# Shaping a nanobody against a glutathione S-transferase family protein

Our target is a glutathione S-transferase family protein from Sphingomonadaceae.

Target sequence: MPIDPQAETVLVALKNVPAFAHGLVRDLRVRWALEEIDRSYRTEIYEAMTPRPDGYREAWQPFGQVPALEADGVRLFESGAILLHLGEQDERLLPREPQARGDAYSWLIAALNTVEPAVMDLQWVDVFRAREGWTKEARPGFVDFLRVRLTHLEEAMEPDTWLAGTFSIADILMVTVLREIRHTDILDDYPKLKAYKERGEVRPAFIQALADQAADLGAPIKLGEPA

The binder is a nanobody, numbered sequentially along its chain.

Starting sequence: QVQLQESGGGLVQAGGSLRLSCAASGSTFGLAIMGWYRQAPGKQRELVAHSDPDGNANYADSVKGRFTISRDNAKNTVYLQMNSLKPEDTAVYYCNALRLDGYFGIIDYWGQGTQVTVSS

A model of the two together, with the target as the first chain:
Amino acid sequence: MPIDPQAETVLVALKNVPAFAHGLVRDLRVRWALEEIDRSYRTEIYEAMTPRPDGYREAWQPFGQVPALEADGVRLFESGAILLHLGEQDERLLPREPQARGDAYSWLIAALNTVEPAVMDLQWVDVFRAREGWTKEARPGFVDFLRVRLTHLEEAMEPDTWLAGTFSIADILMVTVLREIRHTDILDDYPKLKAYKERGEVRPAFIQALADQAADLGAPIKLGEPA
Amino acid sequence: QVQLQESGGGLVQAGGSLRLSCAASGSTFGLAIMGWYRQAPGKQRELVAHSDPDGNANYADSVKGRFTISRDNAKNTVYLQMNSLKPEDTAVYYCNALRLDGYFGIIDYWGQGTQVTVSS
């Protein structure tokens, strides 16, 4: 029962997000991690489509974004940093064997720095800036580059396993990154990645985290449904 | 890069009218929520009105029926028609634009503000 209004751990999240973003807002990464380790938390929820209140950037997140976390006497931001912090405290999130730990670090950063930028380039042209005139011309190049990244990731991935050999924070990041192209059929060309993403999505902790995010947003989210 | 420029403020008698304009430059705000906030001396900035890209408007209760927001998406411009002005409407009025920051939140932009003074 991780989500608990009386918990001392605080996760900053959003409500009233547009329907296409349901199940993709980045607090999901942290909710999933907390469910994997059965750690109690409560939410501090802000209206998505309004300016953050004065002082938010100083107190929580300097770019005005979510998520942010207060836990263990510290306050931090960036979903990757939050996952590293939680993983330092629980082997279920970050393996201690030196090679597996190194692999988890490498794949966590690769998800954020190598794969997600290509995914988000496509999201900018298809969703967030779709009405702007430049997007139609840019799209083919962004798709081509995304496919380079997915091809390399597919080739690196072993079937029926996790990126560091055991489930870790690296998989929380990579699965949630791969979910961001659910509005396309691109992943159909990458059967190992598709199976990998789906394997993450059937974990009880993911299912619970997604349901709890949806409850905070006020609308249920159907798993696997395209945007 | 993105700049919001307000105009149309000034001094007006109670019961009078003013029209504020705010032009956005530097990029297209086709999916932006555009609006007006105000800040009176010693008070927090408060929402006055905003308009989504489709022209749907929301108003603070204190201005409903007196103020009208409108927008021209082709010019990236938002307007605030202020009628039946009261001394309580005296404030600096700020233009605001909000765009989505991916799945992380929003990006907001603010003008420099324009003074509206309503004398009794």

The site offers nonpolar surfaces at target Phe20, Met49, Pro51 and Phe128, polar groups at Arg26 and Gln65, and a charged loop bearing Arg129, Arg131 and Glu132. The nanobody's CDR3 loop makes most of the initial contacts. All structures and outcomes here are computed, so experiments might tell a different story. Each step modifies the working design, the best so far.

## Step 1: G30F, G105S and D108E

Gly30 in CDR1 grazes target Arg131. In CDR3, Gly105 brushes target Leu14 and Arg52, and Asp108 brushes Pro51. What happens to binding with these mutations?

Prediction: Binding probably deteriorates.

Phe30 and Glu108 make fuller contact, but the nanobody repositions, and its Asp54 loses a salt bridge to target Arg131. The additions may not repay that disruption. We keep the starting design.

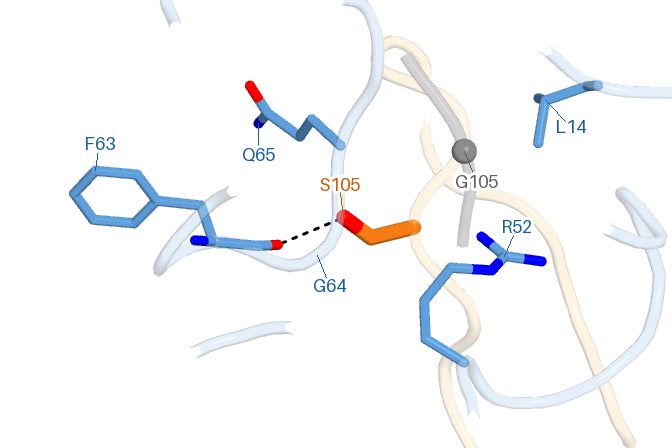
G105S near target Leu14, Arg52 and Gln65, with the old side chain gray, the new one orange and target residues blue. In every panel, a dashed line is a polar contact in that particular model; only those that persist from model to model count as bonds in the text.

## Step 2: F29K and P53Y

Phe29 in CDR1 has no lasting contact, and Pro53 in CDR2 skims target Arg131. Is this pair enhancing, neutral or detrimental?

Prediction: Enhancing.

Lys29 meets target Glu132, and Tyr53 lies against Arg131. Lysine near an acid and a ring beside arginine are both plausible gains, though we cannot separate them. Both join the working design.

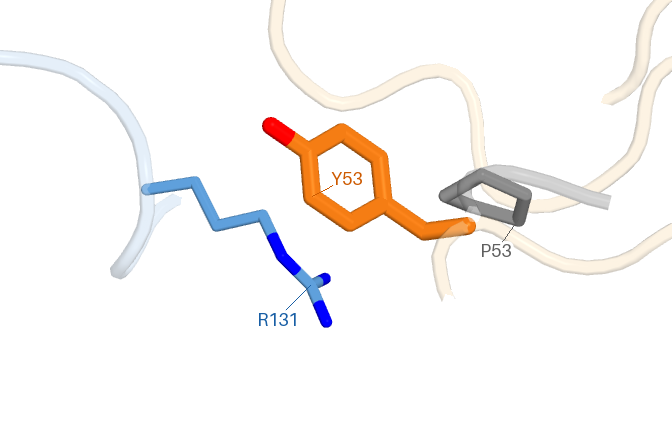
P53Y beside target Arg131.

## Step 3: R99Y, D101L and F104L

In CDR3, Arg99 touches target Arg129 and forms a salt bridge with Glu132. Asp101 hydrogen-bonds to target Gln65, and Phe104 nestles among nonpolar target residues including Leu14, Ala21 and Val25. Do these mutations compromise binding?

Prediction: Yes, severely.

Tyr99 hydrogen-bonds to target Arg129, Leu101 meets Trp124, and Leu104 moves to Arg26 and Gln65. Losing the salt bridge, the Gln65 bond and the nonpolar contacts together probably outweighs this. None is kept.

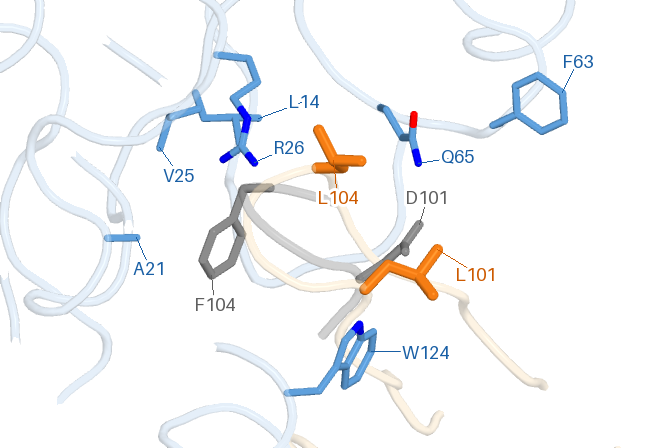
F104L and D101L among target Leu14, Arg26, Gln65 and Trp124.

## Step 4: G102F

Gly102 in CDR3 only brushes target Met120, Trp124 and Phe128. How does binding respond to phenylalanine here?

Prediction: Binding probably deteriorates sharply.

The ring engages those residues, but neighboring binder Tyr103 loses target Phe20, Ala21 and its hydrogen bond to Gln123. The added bulk seems to displace a useful neighbor, so glycine stays.

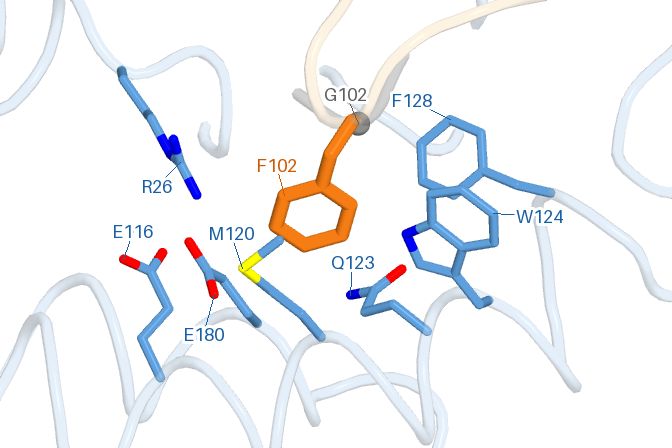
G102F near target Met120, Gln123, Trp124 and Phe128.

## Step 5: I106Q

Ile106 in CDR3 rests against target Pro51. Would you call glutamine here enhancing, neutral or detrimental?

Prediction: Enhancing.

Gln106 retains that contact and hydrogen-bonds to the backbone of target Ala48, Thr50 and Arg52, while its own backbone pairs with Phe63. An amide can likely satisfy backbone groups that isoleucine cannot. We carry I106Q forward.

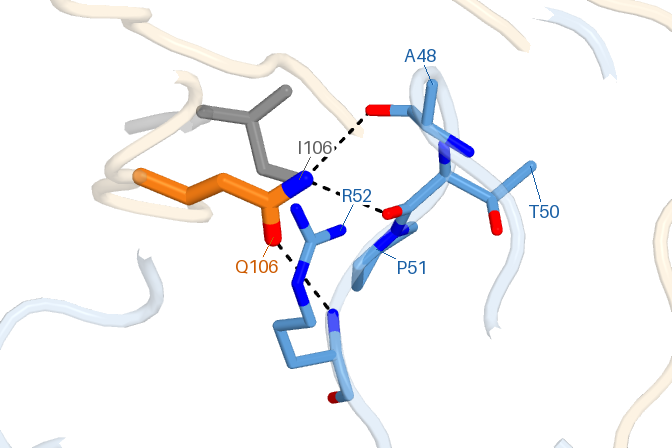
I106Q beside target Ala48, Thr50, Pro51 and Arg52.

## Step 6: R99S, G102M and Q106E

Arg99 now lacks a stable partner, Gly102's backbone bonds to target Arg26, and Gln106 holds the target backbone around Thr50. Does this trio compromise binding?

Prediction: Yes, badly.

Ser99 bonds to target Arg129, and Met102 reaches Trp124. Glu106 gains a salt bridge with target Arg57 but drops the bonds to Ala48, Thr50 and Arg52, perhaps because a carboxylate cannot donate hydrogen bonds. Bulk at 102 may also hurt. All are discarded.

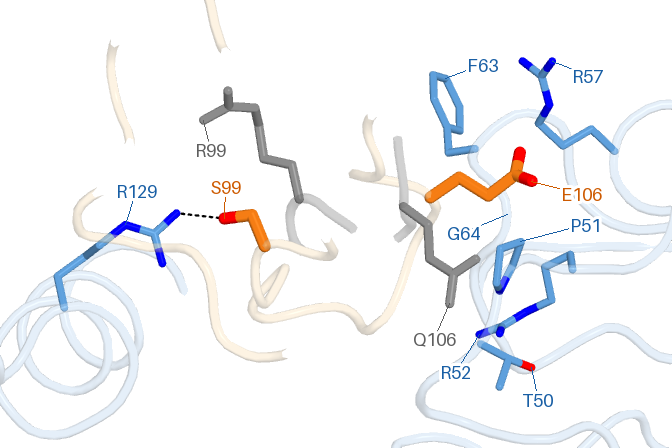
Q106E and R99S with target Thr50, Arg52, Arg57 and Arg129.

## Step 7: R99I and F104D

Arg99 remains unpartnered, while Phe104 contacts target Leu14, Val17, Pro18, Ala21 and Ala48. What becomes of binding with this pair?

Prediction: Binding probably stays level.

Ile99 hardly reaches the target. Asp104 forms a salt bridge with target Arg26 and backbone bonds with Val66, apparently an even trade for the ring's contacts. The working design is unchanged.

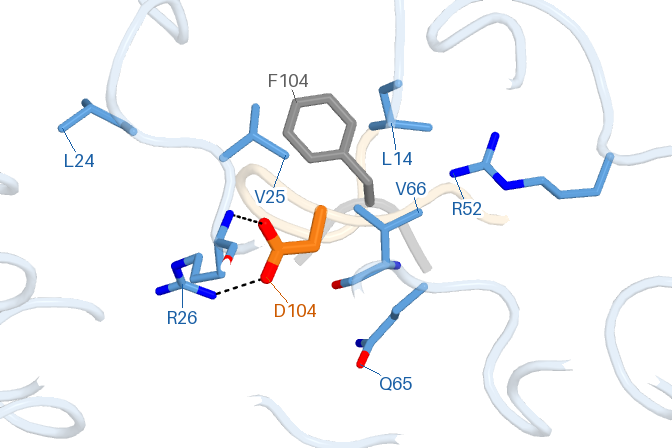
F104D near target Leu14, Arg26 and Val66.

## Step 8: D54L and F104L

Asp54 in CDR2 forms a salt bridge with target Arg131, and Phe104 occupies its nonpolar patch. Are leucines at both positions enhancing, neutral or detrimental?

Prediction: Strongly detrimental.

Leu54 touches target Arg131 without pairing charges, and Leu104 retains only Leu14 from the patch. Leucine at 104 seems to offer neither the ring's reach nor aspartate's charge, though either mutation could be responsible. Neither is kept.

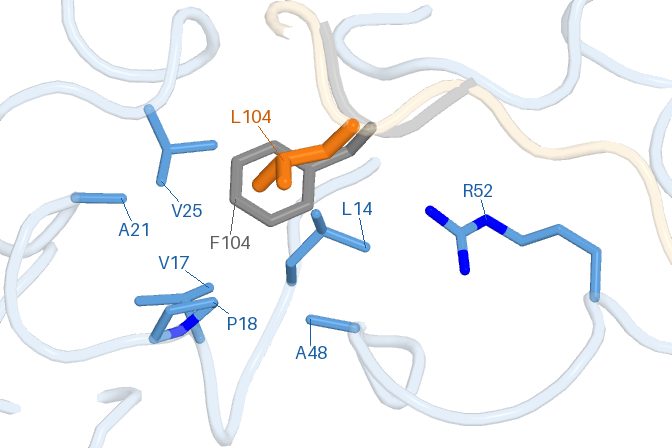
F104L near target Leu14, Val17, Pro18 and Ala21.

## Step 9: L31I, D101E and Y103P

Leu31 in CDR1 has no persistent contact. Asp101 bonds to target Gln65, and Tyr103 lies against Arg26, Gln65 and Met120. Does this combination weaken binding?

Prediction: Yes, greatly.

Ile31 stays unengaged, Glu101 trades target Gln65 for Arg129, and Pro103 touches Arg26, Met120 and Phe128. Binder Gly102 and Gln106 lose backbone bonds, suggesting that proline may distort the loop. We set these aside.

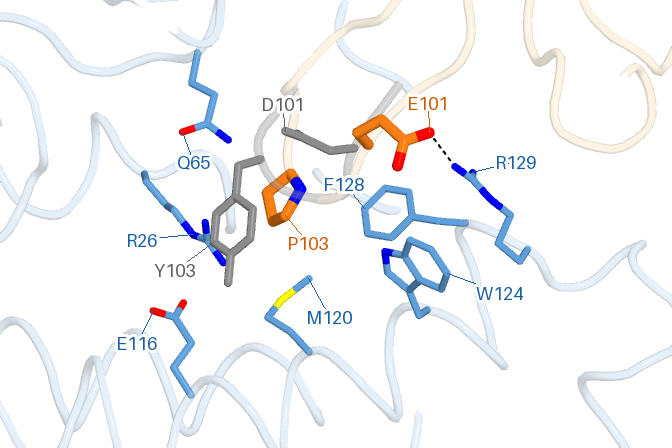
Y103P and D101E among target Arg26, Gln65, Met120 and Arg129.

## Step 10: D101E

Asp101 hydrogen-bonds to target Gln65. What happens to binding when this mutation comes alone?

Prediction: Binding probably deteriorates.

Glu101 keeps the bond, but the nanobody settles differently, with Gly102 and Tyr103 both losing target Arg26. The longer side chain likely disturbs the loop's fit. Aspartate stays.

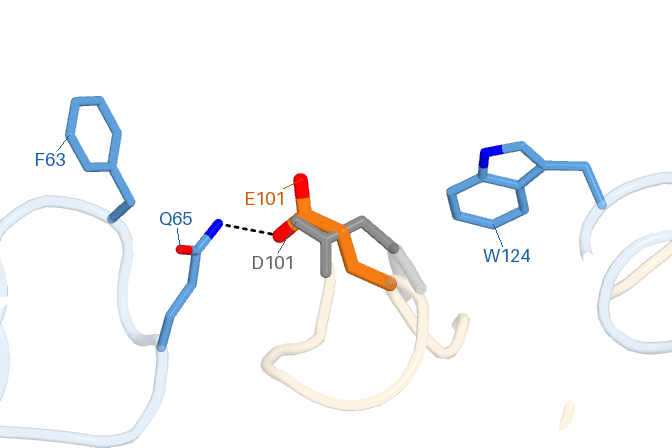
D101E near target Phe63, Gln65 and Trp124.

## Step 11: A32Y

Ala32 in CDR1 makes no regular contact. Is tyrosine here enhancing, neutral or detrimental?

Prediction: Detrimental.

Tyr32 touches target Phe128 and bonds to its backbone. However, binder Leu98 loses target Pro51, and Gln106 loses its pairing with Phe63. The new contact may come at CDR3's expense, so alanine remains.

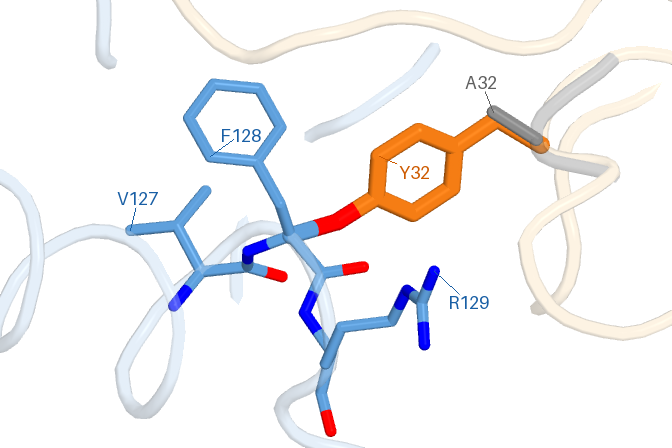
A32Y beside target Val127, Phe128 and Arg129.

## Step 12: D54Y, G105E and D108M

Asp54 pairs with target Arg131, Gly105 skims Phe63 through Gln65, and Asp108 touches Pro51. Do these mutations compromise binding?

Prediction: Yes, substantially.

Glu105 meets target Gln65 and Met108 keeps Pro51, but Tyr54 finds no partner. The nanobody moves, and its His50 leaves target Met49. The lost salt bridge and the movement are both plausible costs. Nothing carries forward.

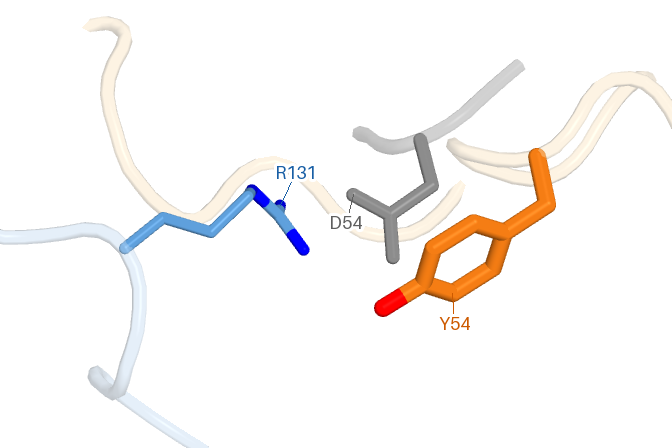
D54Y near target Arg131.

## Step 13: G30L and Y103Q

Gly30 lightly contacts target Arg129 and Glu132, while Tyr103 meets Arg26, Gln65 and Met120. How does binding fare with this pair?

Prediction: Binding probably deteriorates.

Leu30 leans against both charged residues, and Gln103 loses target Met120. Leucine may suit that polar surface poorly, and glutamine may miss the ring's breadth. We keep neither.

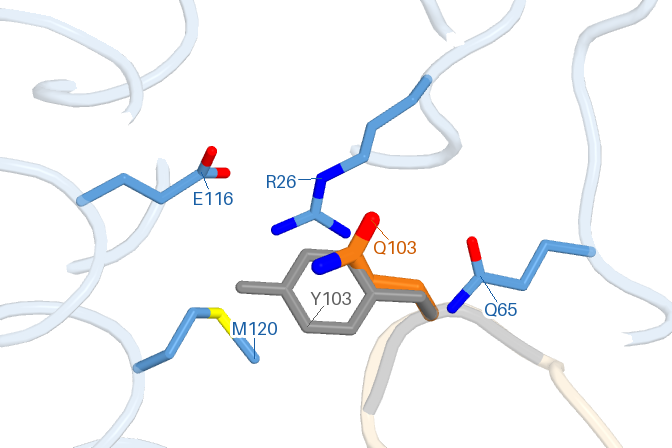
Y103Q near target Arg26, Gln65 and Met120.

## Step 14: L100Y and G102Y

Leu100 in CDR3 touches target Met49, and Gly102's backbone bonds to Arg26. Are tyrosines here enhancing, neutral or detrimental?

Prediction: Strongly detrimental.

Tyr100 bonds to the backbone of target Ala48 and Tyr102 to Asp121, but the original contacts of both positions disappear. Crowding at 102 would echo step 4, although Tyr100 may contribute. Both are dropped.

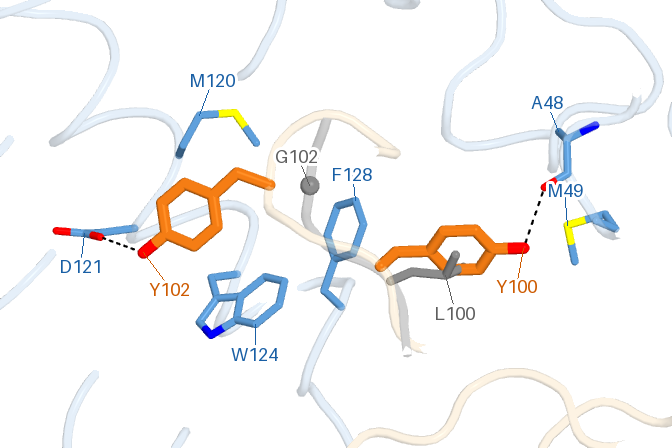
G102Y and L100Y among target Ala48, Met49, Asp121 and Trp124.

## Step 15: G30S, F104D and D108N

Gly30 grazes target Arg129 and Glu132, Phe104 sits in the patch around Leu14, and Asp108 touches Pro51. Does this set compromise binding?

Prediction: No, it improves it.

Ser30 hydrogen-bonds to target Glu132, Asp104 engages Arg26 and Val66, and Asn108 retains Pro51. The nanobody reorients, bringing its Asn56 to the backbone of target Lys222. Since F104D came out level alongside R99I, the gain may depend on the combination. All three enter the working design.

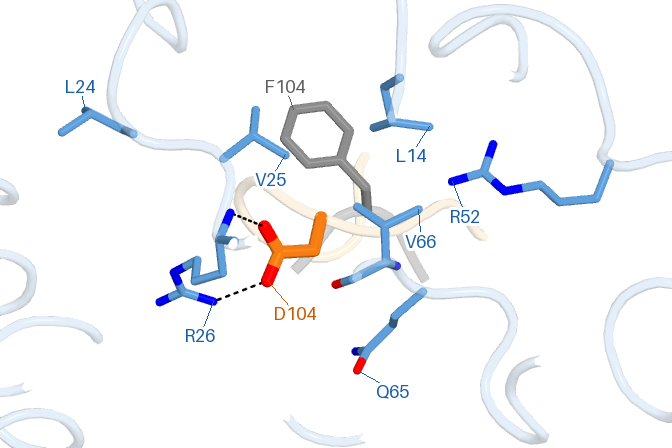
F104D near target Arg26, Arg52 and Val66.

## Step 16: S30A, G102V and Y103K

Ser30 bonds to target Glu132, and Gly102 brushes Trp124. Tyr103 now contacts a broad target surface including Phe20, Met120 and Phe128, and bonds to Gln123. What do these mutations do to binding?

Prediction: Binding probably deteriorates.

Val102 gains nonpolar contacts, but Ala30 cannot make serine's bond, and Lys103 retains only target Met120. Losing the hydroxyl and the ring probably costs more than valine adds. None is adopted.

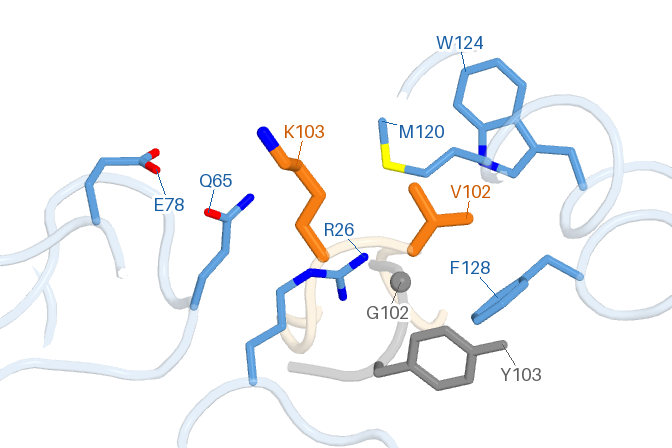
Y103K and G102V near target Arg26, Met120, Trp124 and Phe128, with the old binder laid onto the new pose.

## Step 17: Y53S and Q106N

Tyr53 lies against target Arg131, and Gln106 bonds to the backbone of Ala48, Thr50 and Arg52. Are these smaller side chains enhancing, neutral or detrimental?

Prediction: Neutral.

Ser53 scarcely reaches target Arg131, while Asn106 keeps the bonds to Ala48 and Thr50. The shorter amide seems adequate, and the ring at 53 may be dispensable here. The working design stands.

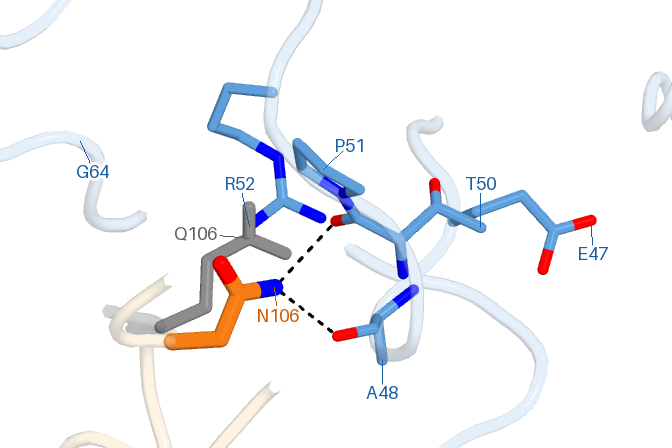
Q106N near target Ala48, Thr50 and Arg52.

## What the target wants

The best design comes from step 15 and carries F29K, G30S, P53Y, F104D, I106Q and D108N. Its modelled interface is confident, and its predicted binding is far better than the start's.

Final sequence: QVQLQESGGGLVQAGGSLRLSCAASGSTKSLAIMGWYRQAPGKQRELVAHSDYDGNANYADSVKGRFTISRDNAKNTVYLQMNSLKPEDTAVYYCNALRLDGYDGQINYWGQGTQVTVSS

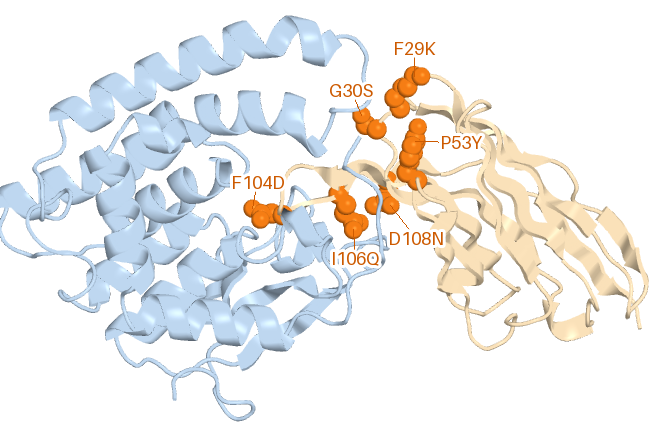
The final complex, with the target pale blue, the binder pale orange and side chains that differ from the start as orange spheres.

The predictions favor an interface led by CDR3. They call for an amide at binder position 106 to bond with the target's Ala48 to Arg52 backbone, a short acid at 101 for target Gln65, and glycine at 102 beside a broadly engaged Tyr103. Position 104 accommodates phenylalanine against a nonpolar patch or aspartate against target Arg26. Binder Leu98 and Leu100 cover target Met49, while framework Tyr37 and Trp110 meet Pro51.

At the edge, the favored design places Ser30 by target Glu132 and Lys29 by Arg131, and keeps Asp54, now bonded to the backbone of target Gly224. Support for these choices comes only from combined mutations.

The predictions discourage bulk at binder positions 32 and 102 and a longer acid at 101. Less directly, they argue against leucine at 104, glutamate at 106 and replacing Tyr103. Above all, they favor new contacts that leave CDR3's existing hold intact.